Designing a minibinder against ornithine aminomutase subunit alpha

The surface our binder covers is a long, mostly helical stretch of the alpha subunit of ornithine aminomutase from Clostridiaceae. Aromatic and aliphatic side chains run down it, with charged groups among them.

Here is the target: MKREDDFEKRREHLKSLTSEQLYERFWMLTQQVVKPMVDLAYSHTSPAIERSVVLRMGFSSLQAQPLIDYGTKWDLLGKGIGNVILTYAKLKDMNYLKAGDELSKGIGWEIVSLNLKGSDS

And here is our starting minibinder, 75 residues long: DDDDAADEGLTPAERRHMRRFRRLLAPPLRAAVPLVEELEDIVRVAEGSPGAREMREALRRLMRALAMIHHIFFQ

The binder's first helix runs from the target's Ile49 and Leu40, past Val33 and Phe26, to Phe7. Its second helix lies against the target's Tyr23, Trp27 and Val33. Every structure and outcome here is a computed prediction, with no laboratory measurement behind it. A script chooses the mutations, always in the binder, and we compare each mutant with the current lead, initially the starting design.

We begin with R44Q and G51A, and predicted binding is unchanged. Gln44 trades the arginine's contact with the target's Phe7 for a hydrogen bond to Arg11, while Ala51 sits more snugly against the target's Tyr23. We keep neither.

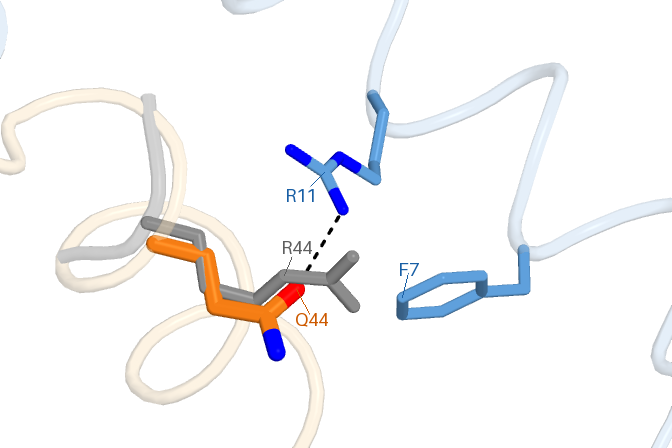
R44Q beside the target's Phe7 and Arg11, with the old side chain gray, the new one orange and target residues blue. Dashes in these pictures mark polar contacts in a single prediction; the text goes by what most predictions agree on, which may be fewer bonds.

Next come E37R and I69G, which improve predicted binding. Arg37 lies against the target's Arg10 despite their like charges, and Gly69 gives up a faint contact with the target's Met37. Neither obviously explains a gain, but elsewhere the binder's Met18, Phe21 and Leu25 now reach the target's Ala48, Val53 and Arg56, respectively, as a few other contacts lapse. Perhaps the helix seats better. This mutant becomes the current lead.

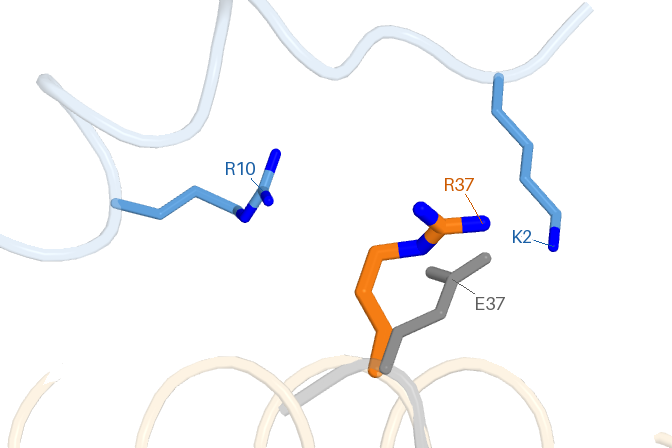
E37R near the target's Lys2 and Arg10, with the old binder laid onto the new pose.

With T11S and L24R, predicted binding stays level. The binder's loop position 11 has no stable contact either way. Arg24 rests on the target's Leu40 and His44 as the leucine does, plausibly using the hydrocarbon stem of its side chain. The lead stands.

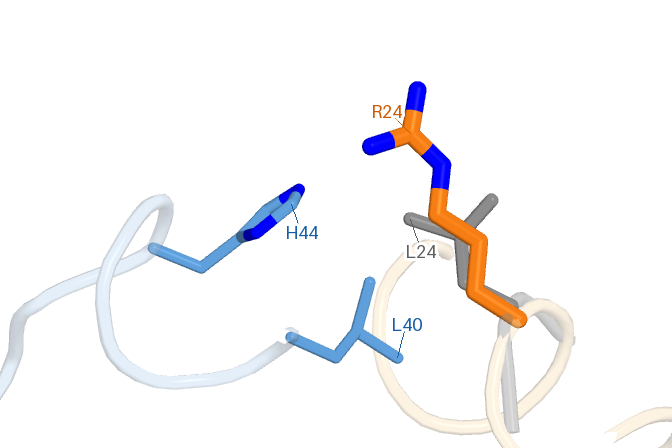
L24R with the target's Leu40 and His44.

Now take D7Y and E54W: predicted binding is reduced. The binder's position 7 stays clear of the target. In the lead, Glu54 hydrogen-bonds to the target's Tyr23 and Asn95. Tryptophan lies against the target's Trp27 and Leu97 but loses both bonds, and the extra hydrophobic surface apparently fails to compensate.

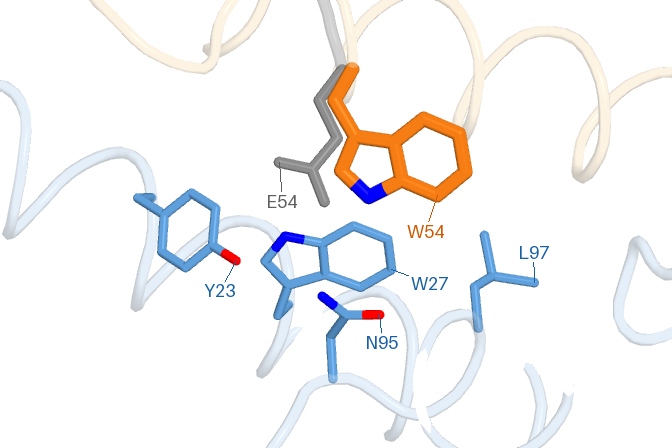
E54W among the target's Tyr23, Trp27, Asn95 and Leu97.

For F21L with R37N, predicted binding falls. The binder's Phe21 fills a patch made of the target's Leu40, Ala41, His44, Ile49 and Val53, where the smaller leucine only grazes Leu40 and Ile49. Underfilling is a likely cause, although Asn37 also loses touch with the target's Arg10.

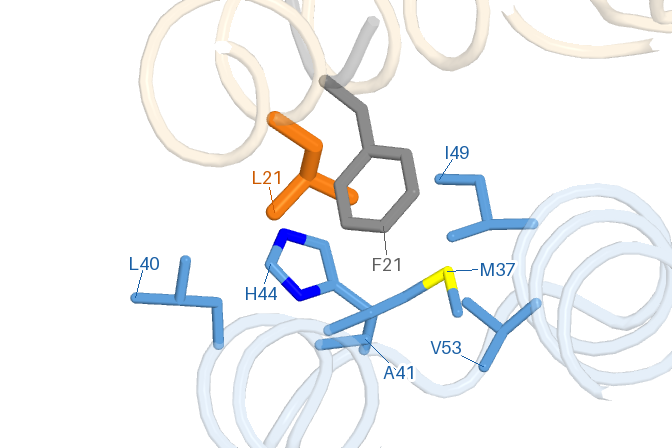
F21L with target residues including Leu40, Ala41, Ile49 and Val53.

Pairing L24R with P28S leaves predicted binding unchanged. Arg24 stays on the target's Leu40 and hydrogen-bonds to His44, while Ser28 loosens the proline's contact with the target's Pro36. Both positions seem tolerant, and neither mutation is carried forward.

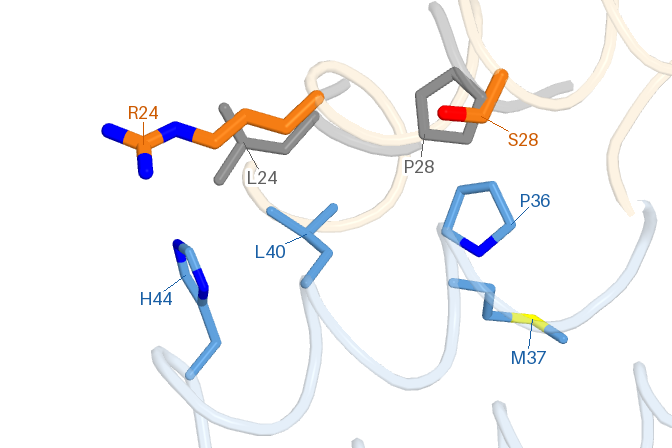
L24R and P28S near the target's Pro36, Met37, Leu40 and His44.

The mutant with L25I and A65I shows reduced predicted binding. Both new isoleucines keep their predecessors' partners: the target's Met37, Leu40 and Arg56 for Ile25, and Arg56 for Ile65. Yet the binder's Leu66 comes away from the target's Val33 and Met37. Isoleucine branches close to the backbone, which may disturb how the helices nest.

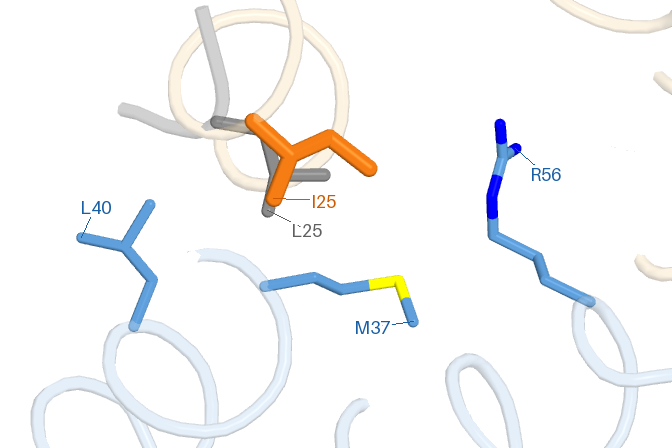
L25I against the target's Met37, Leu40 and Arg56.

What about F21Y and E54K? Predicted binding is reduced. Tyr21 keeps most of the ring's contacts and adds a hydrogen bond to the backbone of the target's Met37. Lys54, however, makes no lasting contact, forfeiting the bonds to the target's Tyr23 and Asn95. That looks the likelier culprit, though we cannot separate the two.

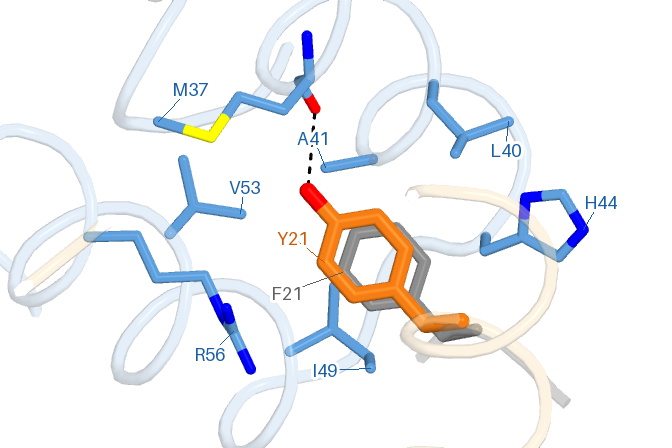
F21Y with target residues including Met37, Leu40, Ile49 and Val53.

Combining E54W with L59S lowers predicted binding. Again Trp54 lies on the target's Trp27 and Leu97 without the glutamate's hydrogen bonds. Ser59 still touches the target's Phe26, but a small polar group offers an aromatic ring less than leucine does. Either mutation could contribute.

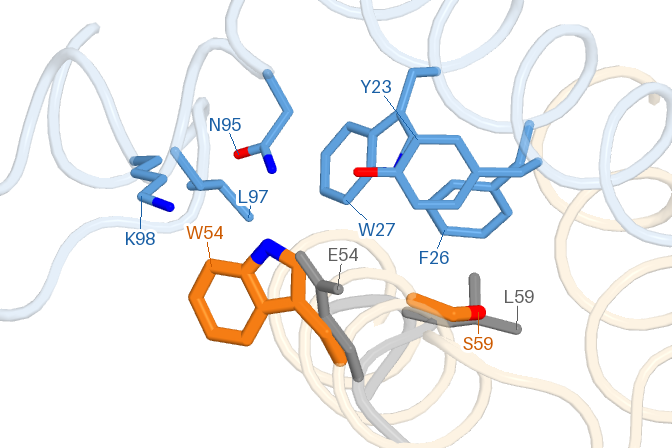
E54W and L59S near target residues including Tyr23, Phe26, Trp27 and Asn95.

With E38P and R61E, predicted binding drops sharply. Pro38 loses the glutamate's salt bridge to the target's Arg25, and a proline in mid-helix removes a backbone hydrogen bond. Glu61 loses the arginine's hydrogen bonds to the target's Gln63 and Gly58 backbone. The binder may be suffering on both helices at once.

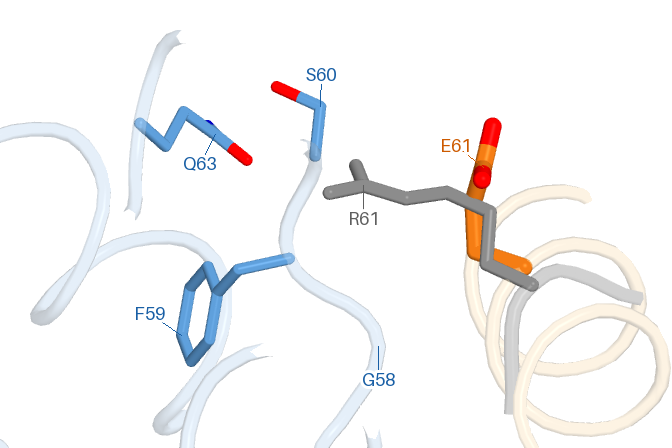
R61E near the target's Gly58, Phe59, Ser60 and Gln63.

Then we have L39F and V45W, and predicted binding goes down. Phe39 adds the target's Val33 to the leucine's partners, Phe26, Leu29 and Thr30. Trp45 spreads beyond the target's Leu14 and Leu22 to Phe7, Arg11 and Lys15. These richer contacts do not explain the decline; crowding is one possibility.

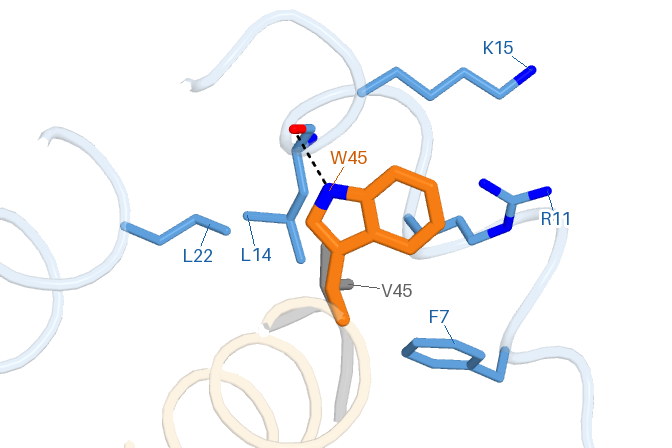
V45W among the target's Phe7, Arg11, Leu14, Lys15 and Leu22.

F21S and E54F together reduce predicted binding greatly. Ser21 hydrogen-bonds to the target's Ser52 but vacates the hydrophobic patch, and the binder's Met18 loses the target's Ala48 and Ile49. Phe54 touches the target's Trp27 and Asn95 with no hydrogen bonds. Each site gets the opposite of the chemistry it seems to prefer.

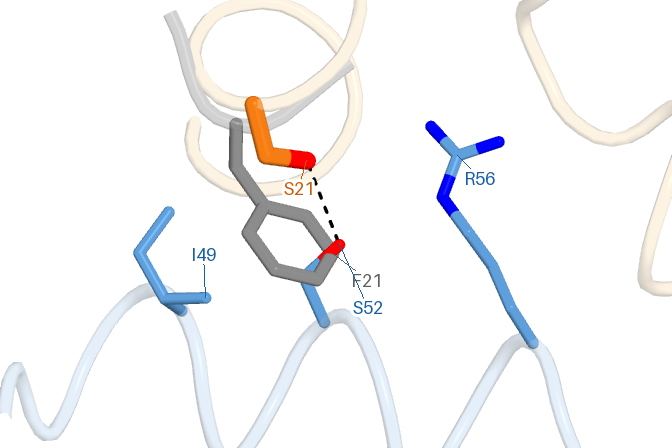
F21S near the target's Ile49, Ser52 and Arg56, with the old binder laid onto the new pose.

After E38Q and R44S, predicted binding is unchanged. Gln38 has no salt bridge to the target's Arg25, and Ser44 leaves the target's Phe7, just brushing Arg11. So that bridge appears dispensable, and its loss alone probably does not explain the E38P mutant. The lead stays as it is.

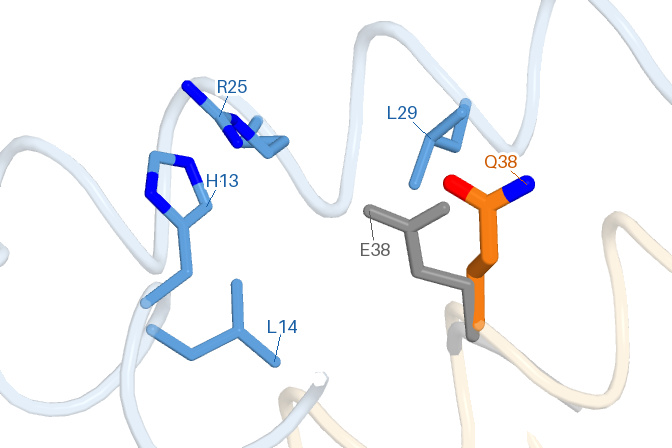
E38Q with the target's His13, Leu14, Arg25 and Leu29.

For L62A plus L66I, we see reduced predicted binding. The binder's Leu62 covers the target's Thr30 and Val33, whereas alanine scarcely reaches Thr30. Ile66 retains the target's Val33 and Met37. The binder shifts, and its Phe21 leaves the target's Val53, suggesting that these leucines help set its position.

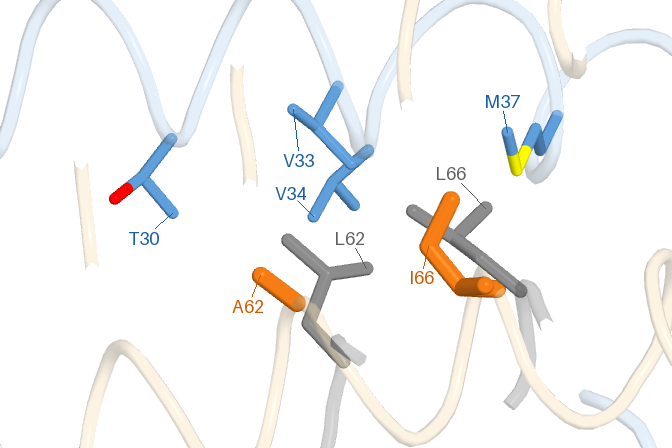
L62A and L66I near the target's Thr30, Val33, Val34 and Met37, with the old binder laid onto the new pose.

L39P with H70N brings a large reduction in predicted binding. The complex can no longer be modelled reliably, so there are no new contacts to read. The binder's His70 only skims the target's Arg56, but Leu39 sits centrally on the target's Phe26, Leu29 and Thr30. A helix-breaking proline there is the natural suspect.

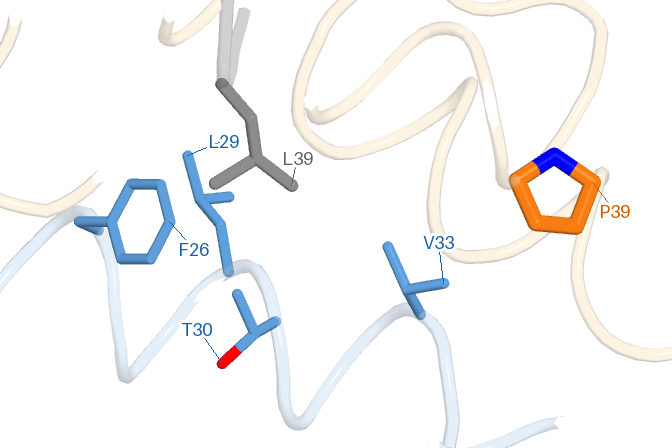
L39P near the target's Phe26, Leu29, Thr30 and Val33, with the mutant laid onto the lead's pose.

Turning to D4H and G69I, predicted binding is reduced. The binder's position 4 has no regular partner before or after. Restoring Ile69 brings back a light touch on the target's Met37, while the binder's Met18 and Phe21 lose the target's Ala48 and Val53. This partly reverses our earlier gain, hinting that glycine lets the binder settle.

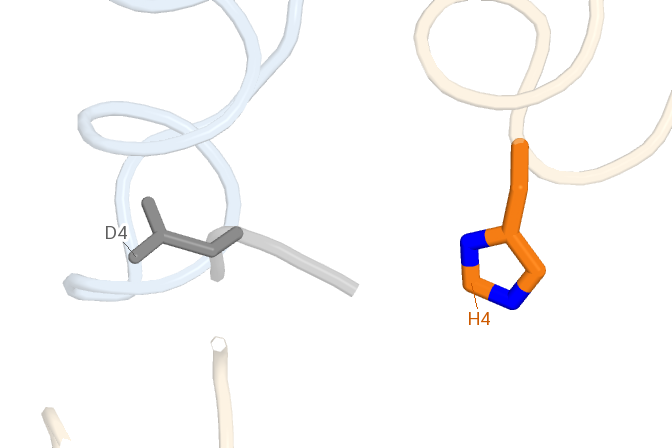
D4H, with no target residue close enough to be drawn.

With A6D and L39M, predicted binding holds steady. Asp6, in a loop, gains a hydrogen bond to the target's Ser52 and a salt bridge to Arg56, without evident benefit. Met39 keeps the target's Phe26, Leu29 and Thr30, as suits a flexible hydrophobe near leucine's size. We keep the current lead.

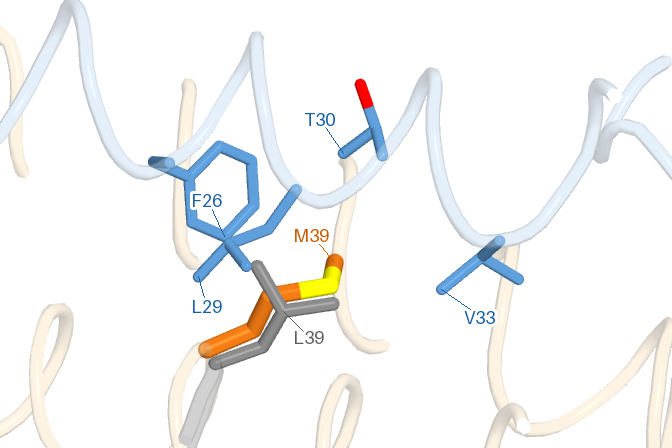
L39M against the target's Phe26, Leu29, Thr30 and Val33.

Under E38D and L39Q, predicted binding declines. The shorter Asp38 loses the bridge to the target's Arg25. Gln39 hydrogen-bonds to the target's Thr30 and Phe26 backbone, but the binder shifts. Since the bridge seems expendable, the likelier problem is a polar amide in a hydrophobic site, though aspartate also favors helices less than glutamate.

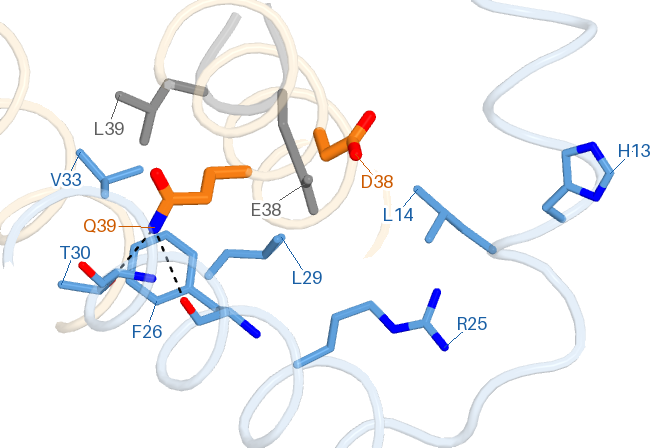
L39Q and E38D near target residues including Arg25, Phe26, Leu29 and Thr30.

Now H17P and L24R, for which predicted binding is improved. Pro17 gives up the histidine's contact with the target's His44 and only grazes Ile49, while Arg24 keeps just the target's Leu40. These thinner contacts do not explain the gain. Both earlier L24R mutants made no difference, which points toward the proline or the combination. This mutant becomes the current lead.

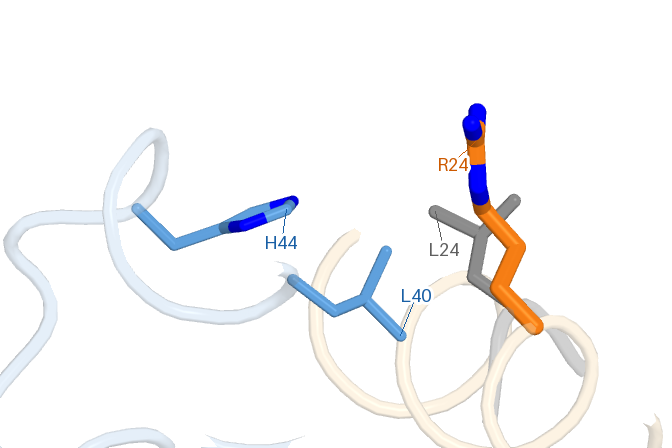
L24R beside the target's Leu40 and His44.

That lead is our best design overall. It carries H17P, L24R, E37R and I69G, with a confidently modelled interface and predicted binding greatly improved over the start.

Its sequence is: DDDDAADEGLTPAERRPMRRFRRRLAPPLRAAVPLVRELEDIVRVAEGSPGAREMREALRRLMRALAMGHHIFFQ

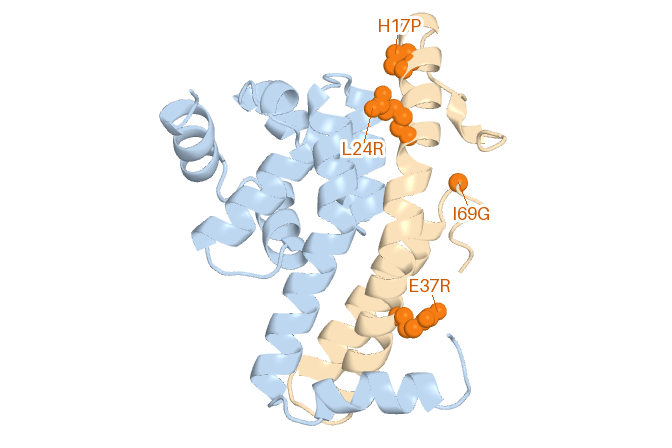
The final complex, with the target pale blue, the binder pale orange and side chains that differ from the start as orange spheres.

So what does this target want? Our mutations come in pairs, so these are inferences, but the predictions favor a well-fitted hydrophobic core. That means an aromatic ring at binder position 21, over the target's Leu40, Ala41, Ile49 and Val53, and leucine or methionine at 39, against the target's Phe26, Leu29 and Thr30. They favor keeping the binder's leucines at 25, 59, 62 and 66, along with Glu54 for its hydrogen bonds to the target's Tyr23 and Asn95.

Around that core, the predictions favor the binder's Arg37 with Gly69, and Pro17 with Arg24, while positions 28 and 44 accept smaller polar side chains. They count against shrinking the core residues, adding bulk at 39 and 45 together, putting a polar group at 39, replacing Glu54 with an aromatic residue or lysine, and placing proline mid-helix at 38 or 39. On this surface, the predictions favor side chains that fit over side chains that simply touch more.